The site in question on bacterial heme oxygenase (mycobilin-producing) poses a problem of mixed chemistry. Greasy helical side chains sit among charged ones, next to a strand and loops with exposed backbone. A binder has to cover the nonpolar surface without stripping polar groups of water and leaving them unpartnered.

The target sequence: MIVVHTRLPIKEEFQEQFLKHLQKRSHDELSAMEGFEGISILKPLTVPHMLPNNTFVIETKWKDLESFLGYTRSEAFKKSHENLPPQEWFAGAASVEVFEA

The starting design, a 78-residue minibinder with two helices: SVHIPYLDYLIQLLELQKATLASLRRRLREAKESGGGSEEEIARLKRKVADMKDTIAWFKDFLRKKREEFEREEREKQ

A model of the two together, with the target as the first chain:
Amino acid sequence: MIVVHTRLPIKEEFQEQFLKHLQKRSHDELSAMEGFEGISILKPLTVPHMLPNNTFVIETKWKDLESFLGYTRSEAFKKSHENLPPQEWFAGAASVEVFEA
Amino acid sequence: SVHIPYLDYLIQLLELQKATLASLRRRLREAKESGGGSEEEIARLKRKVADMKDTIAWFKDFLRKKREEFEREEREKQ
């Protein structure tokens, strides 16, 4: 199983708007993709005495890496990337991490 | 300079696709050179290479379109 983390650092003043933006999106088309196994939205939490955290994580789970890469060329991918949030909301570069589980 | 944070993520996906293609090409070469790879395994790897090449080509075009879209939107705000 492959776990993909899409990391999205968001300025504190825009985090609630960004959360609502993410929650409005349907996952129906993603759920129909070959090898898709799950999605979770992780909202950043700043815990006292820990480093500040401004990064949302969209966690997706896939049977294998090939399934995830097939998604990246799909209509589902295009549709989920049509309405991007304002770039000024970002506190830094977005990134992706890939894990084996 | 126009830093577009979301493009960084898309570029990283493209680099992942390129690394995967390089790995698939190496495995295909090894299967052919060893003589130990079955005809079925070689055919499967060839399909995976072709599929990844198509994915990369499509994704490069998508990236180009998104960059042009962001740049156009920036000009229109001026």

Every gain, loss and tie below is a computational estimate, as is every structure. Each variant is built on the best design so far, called the baseline.

## Positions 9 and 55

Do p.Tyr9Thr and p.Thr55Ile make this binder stickier to the target? Yes, it is predicted to be far stickier, and both edits enter the baseline.

On helix 1, Thr9 gives up tyrosine's hydrogen bond to target His81 but still rests against target Ala94, Ser95 and Val96. On helix 2, Ile55 lies against target Arg73 without threonine's hydrogen bond, and that arginine gains a salt bridge with binder Asp51. This may suit both its carbon chain and its charged tip, though neither edit can claim sole credit.

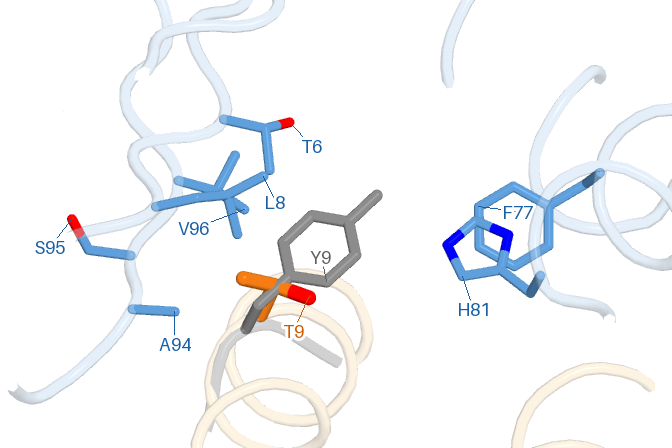
The p.Tyr9Thr edit near target His81 and Val96, with the old side chain gray, the new one orange and target residues blue. Each close-up shows one of several predicted models, with close polar atoms joined by dashes; the text goes by what most predictions agree on, which may be fewer bonds.

## Positions 5 and 16

Is the variant with p.Pro5Ala and p.Leu16Ile a stronger binder than the baseline? No, it is predicted to be far weaker.

In the baseline, helix 1 sets Pro5 against target Gln87 and Phe90, and Leu16 against target Leu65 and Leu69. Reshaping these side chains may spoil the fit, but the variant cannot be placed reliably enough to tell.

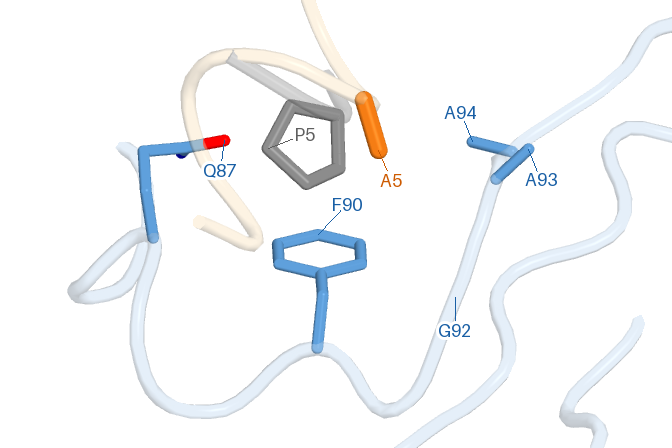
The p.Pro5Ala edit near target Gln87 and Phe90, with the variant overlaid on the baseline's pose.

## Positions 6 and 59

Would p.Tyr6Gln with p.Phe59Asn be preferred over the baseline? Yes, the variant is expected to bind better, and it becomes the baseline.

Gln6 leaves tyrosine's partner, target His81, and hydrogen-bonds to the target loop's backbone at Pro85, while binder Leu10 now meets the histidine. Asn59 trades packing against target Thr72 and Phe77 for a bond to the Thr72 backbone. Both amides plausibly satisfy exposed backbone groups.

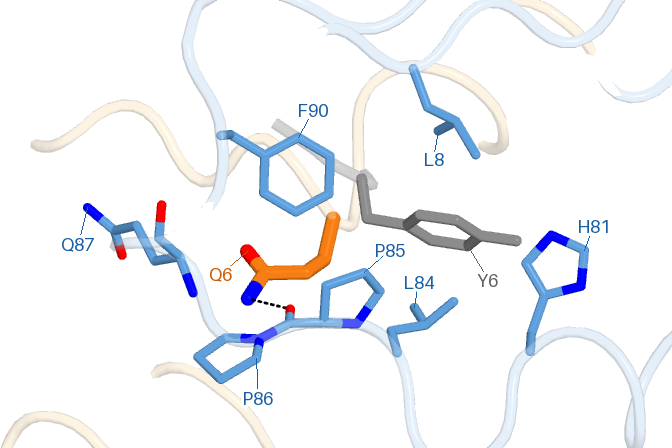
The p.Tyr6Gln edit beside target His81, Leu84 and Pro85.

## Positions 59 and 62

Do p.Asn59Glu and p.Phe62Trp make the binder stickier? No, it is modelled as much less sticky.

Glu59 only grazes target Thr72, perhaps because a carboxylate cannot donate a hydrogen bond. Phe62 spans target Phe77, Lys78 and His81, whereas the bulkier tryptophan keeps only His81. Salt bridges to target Glu66 and Arg73 also disappear.

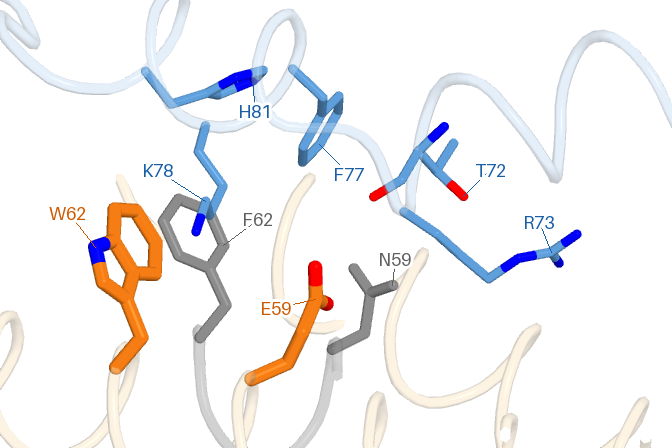
The p.Phe62Trp and p.Asn59Glu edits near target Thr72, Phe77 and His81.

## Positions 17 and 77

Do p.Gln17Arg and p.Lys77Leu give a stronger binder? No, the prediction is a far weaker one.

Arg17 keeps glutamine's hydrogen bond to target Thr72 and adds contact there. However, binder Leu77 loses lysine's salt bridge to target Glu88, and binder Gln12 lets go of target Ala94. Such losses may outweigh the local gain.

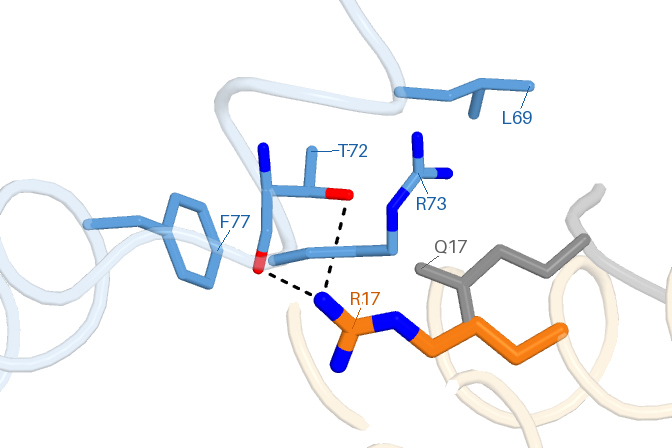
The p.Gln17Arg edit near target Leu69 and Thr72.

## Positions 6 and 77

Would p.Gln6Met with p.Lys77Arg be preferred for engaging the target? No; neither design is predicted to bind better, so the baseline stays.

Met6 remains against target Gln87 and Phe90 without glutamine's backbone bond, and binder Arg77 drops the bridge to target Glu88. Neither interaction therefore seems essential.

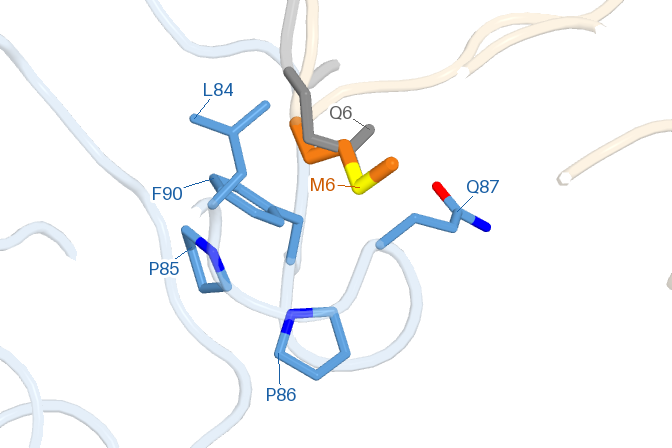
The p.Gln6Met edit beside target Pro85, Gln87 and Phe90.

## Positions 8 and 62

Do p.Asp8Pro and p.Phe62Ile make the binder stickier? No, it is computed to be far less sticky.

No trustworthy complex emerges. Proline removes Asp8's hydrogen bond to the backbone of target Ala94 and may distort helix 1, while isoleucine lacks the flat ring that Phe62 lays against the target helix.

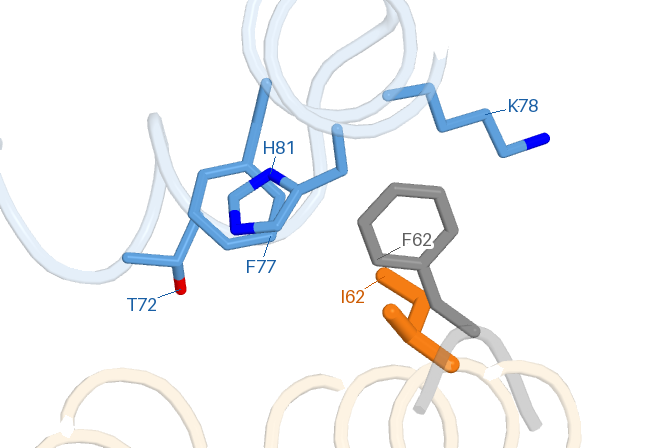
The p.Phe62Ile edit with target Phe77, Lys78 and His81.

## Positions 8 and 74

Is the variant with p.Asp8Ile and p.Glu74Gln a stronger binder? No, it is expected to be much weaker.

Its placement is also uncertain. Binder Glu74 only brushes target Gln87 in the baseline, so suspicion falls on losing Asp8's hydrogen bond, although the pair cannot be separated.

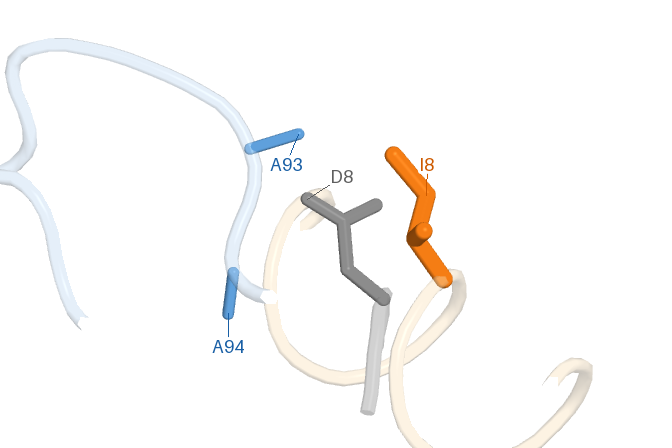
The p.Asp8Ile edit with target Ala93 and Ala94.

## Positions 8 and 51

Would p.Asp8Leu with p.Asp51Gln be preferred? No, the baseline is predicted to bind far better.

Leu8 touches target Ala93, but its side chain cannot hydrogen-bond to Ala94. Gln51 leans on target Arg73 without aspartate's salt bridge. Simple contact appears a poor substitute for this polar pairing.

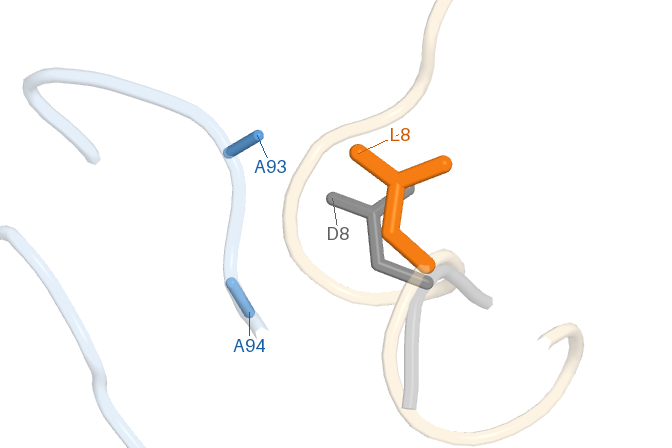
The p.Asp8Leu edit beside target Ala93 and Ala94.

## Positions 32 and 51

Do p.Lys32Glu and p.Asp51Asn make the binder stickier? No, it is modelled as about equally sticky, and the baseline stands.

Binder position 32 has no lasting target contact with either charge. Asn51 turns the salt bridge with target Arg73 into a hydrogen bond, suggesting that a short polar partner can suffice.

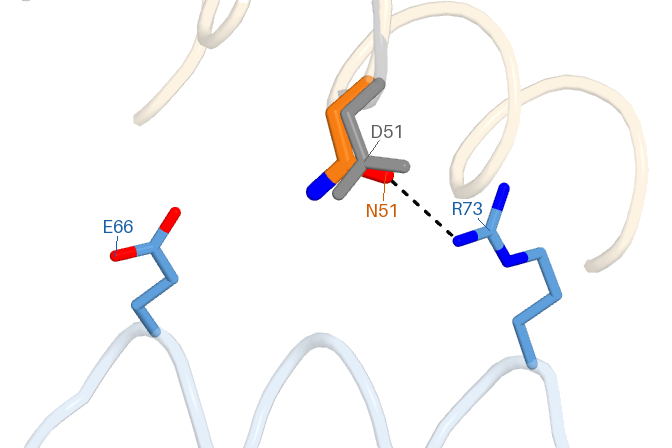
The p.Asp51Asn edit near target Glu66 and Arg73.

## Positions 48 and 55

Do p.Lys48Leu and p.Ile55Leu give a stronger binder? No, its computed binding is far weaker.

Leu48 abandons the salt bridge to target Glu66. Leu55 keeps target Arg73 but loses isoleucine's contact with target Leu69, and binder Asp51 loses its bridge too. Both charge and branching may matter along this part of helix 2.

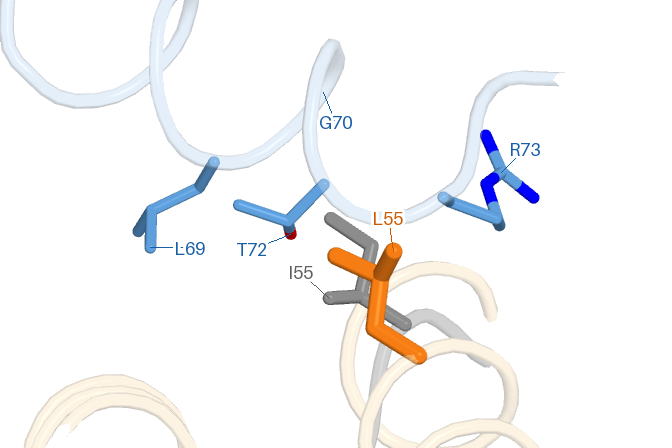
The p.Ile55Leu edit near target Leu69 and Arg73.

## Positions 16 and 54

Would p.Leu16His with p.Asp54Asn be preferred? No, the baseline is expected to bind much better.

His16 loses leucine's contact with target Leu69, and neighboring binder residues Leu13 and Thr20 shed packing too. Binder Asp54 has only a glancing contact with target Arg73 to lose, so a polar ring on a greasy patch is the likelier problem.

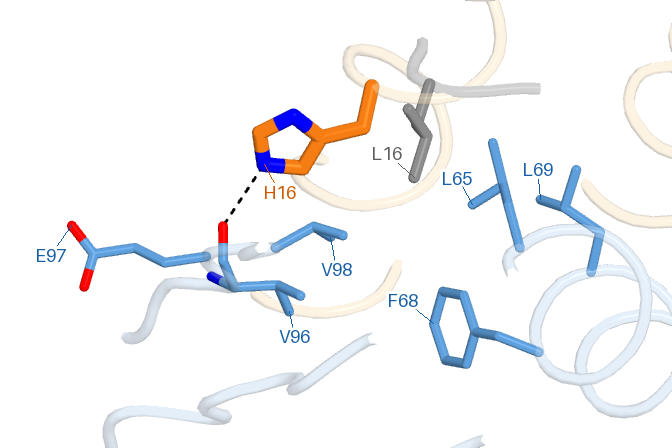
The p.Leu16His edit near target Leu65, Leu69 and Val96.

## Positions 51 and 52

Do p.Asp51Leu and p.Met52Trp make the binder stickier? No, it is predicted to be far less sticky.

Leu51 cannot pair with the charge of target Arg73 and hardly reaches it. Trp52 meets target Leu69 just as methionine does, so its bulk brings no evident compensation.

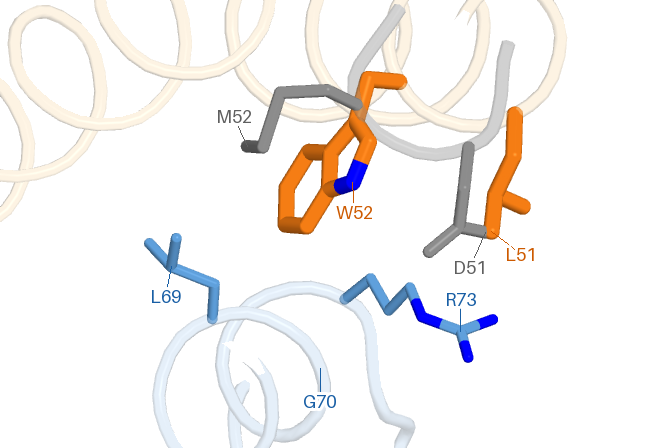
The p.Met52Trp and p.Asp51Leu edits near target Leu69 and Arg73.

## Positions 5 and 55

Is the variant with p.Pro5Tyr and p.Ile55Ser a stronger binder? No, it is modelled as far weaker.

Without a dependable structure, the cause is conjecture. Tyrosine may crowd Pro5's place beside target Phe90, and serine offers little of the hydrocarbon that Ile55 presents to target Leu69 and Arg73.

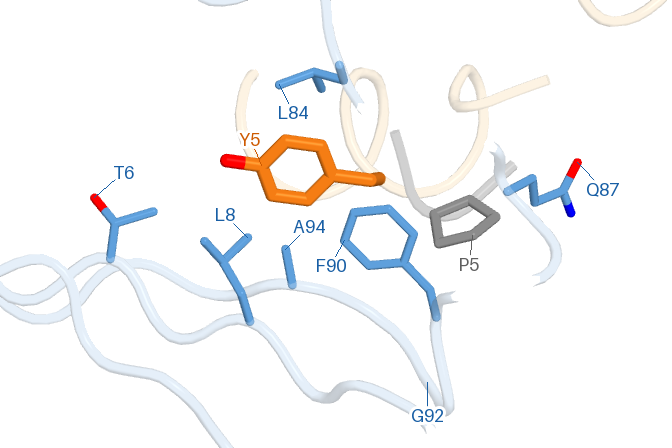
The p.Pro5Tyr edit with target Gln87 and Phe90.

## Positions 8 and 16

Would p.Asp8Met with p.Leu16Val be preferred? No, predicted binding strongly favors the baseline.

Met8 retains target Ala93 but loses the backbone bond to Ala94, while Val16 scarcely reaches target Leu69. One side chain seems to lack the polarity, and the other the length.

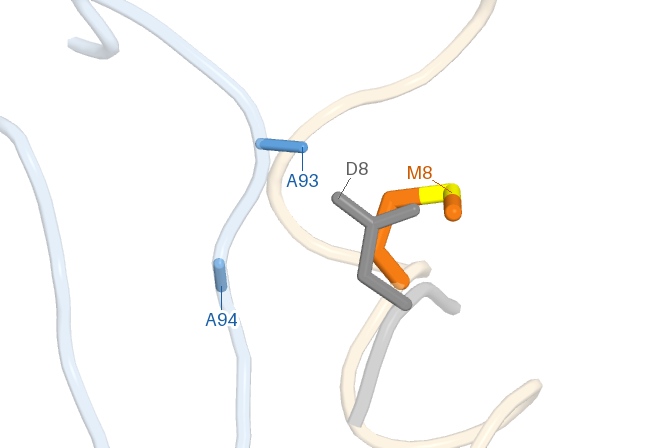
The p.Asp8Met edit beside target Ala93 and Ala94.

## Positions 17 and 58

Do p.Gln17Ala and p.Trp58His make the binder stickier? Yes, it is predicted to be stickier, and both edits join the baseline.

Ala17 gives up the hydrogen bond to target Thr72, whose side chain now bonds to binder Asn59. His58 keeps target Arg73 but loses Phe77 and Lys78. Meanwhile binder Leu16 gains target Leu65, and binder Ile55 gains target Gly70, so the smaller residues may let the helices settle closer.

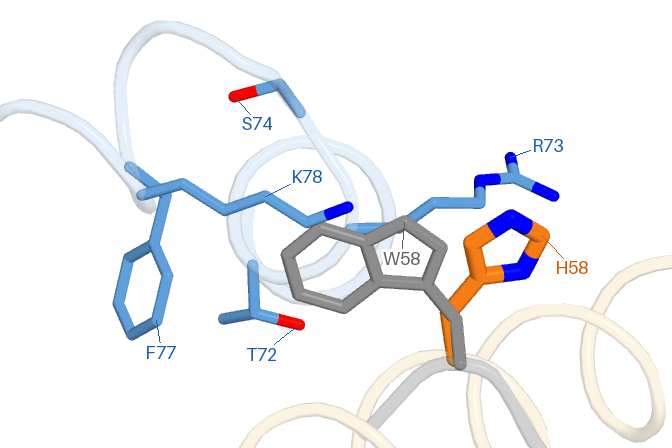
The p.Trp58His edit near target Arg73, Phe77 and Lys78.

## Positions 5 and 59

Do p.Pro5Lys and p.Asn59Phe give a stronger binder? No, it is expected to be weaker.

Lys5 keeps proline's partners and adds target Gly92. Phe59 reaches target Phe77 but forfeits the hydrogen bond to Thr72. The wider contacts don't explain the decline, which may reflect that lost bond or the loss of proline's rigidity.

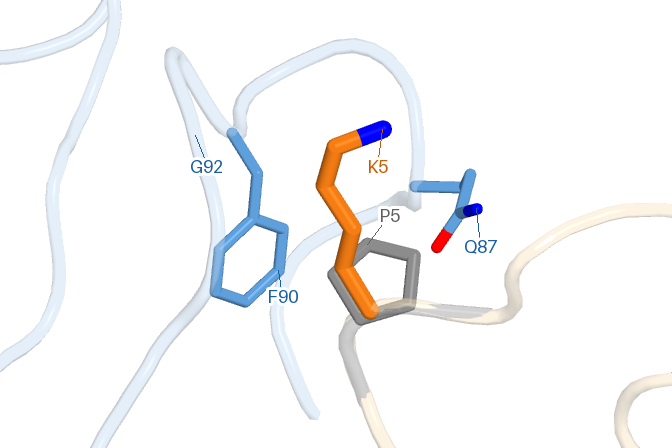
The p.Pro5Lys edit near target Gln87, Phe90 and Gly92.

## What the target wants

The best design carries p.Tyr6Gln, p.Tyr9Thr, p.Gln17Ala, p.Thr55Ile, p.Trp58His and p.Phe59Asn, and is predicted to bind far better than the start, in a confidently modelled complex.

Its sequence: SVHIPQLDTLIQLLELAKATLASLRRRLREAKESGGGSEEEIARLKRKVADMKDIIAHNKDFLRKKREEFEREEREKQ

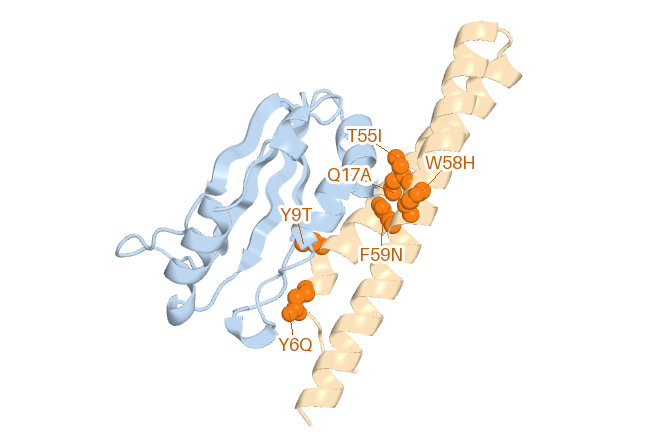
The final complex, with the target pale blue, the binder pale orange and changed side chains as orange spheres.

The predictions favor a nonpolar center: binder Leu13 against target Phe68, Phe77 and Val96; binder Leu16, Met52 and Ile55 around target Leu69; and binder Phe62 across target Phe77 and His81. Binder Pro5 suits target Phe90.

Around that center, they favor polar partners: binder Asp8 and Gln12 for the target backbone at Ala94 and Val96, Lys48 for target Glu66, aspartate or asparagine at 51 for target Arg73, and Asn59 for target Thr72. Smaller residues do well at binder positions 9, 17 and 58, and position 6 accepts glutamine or methionine.

Because the edits come in pairs, these preferences are inferences. With that caution, the predictions argue against nonpolar residues at binder positions 8, 48 and 51, against replacing Pro5, Leu16, Ile55 or Phe62, and against adding bulk merely to touch more of the target.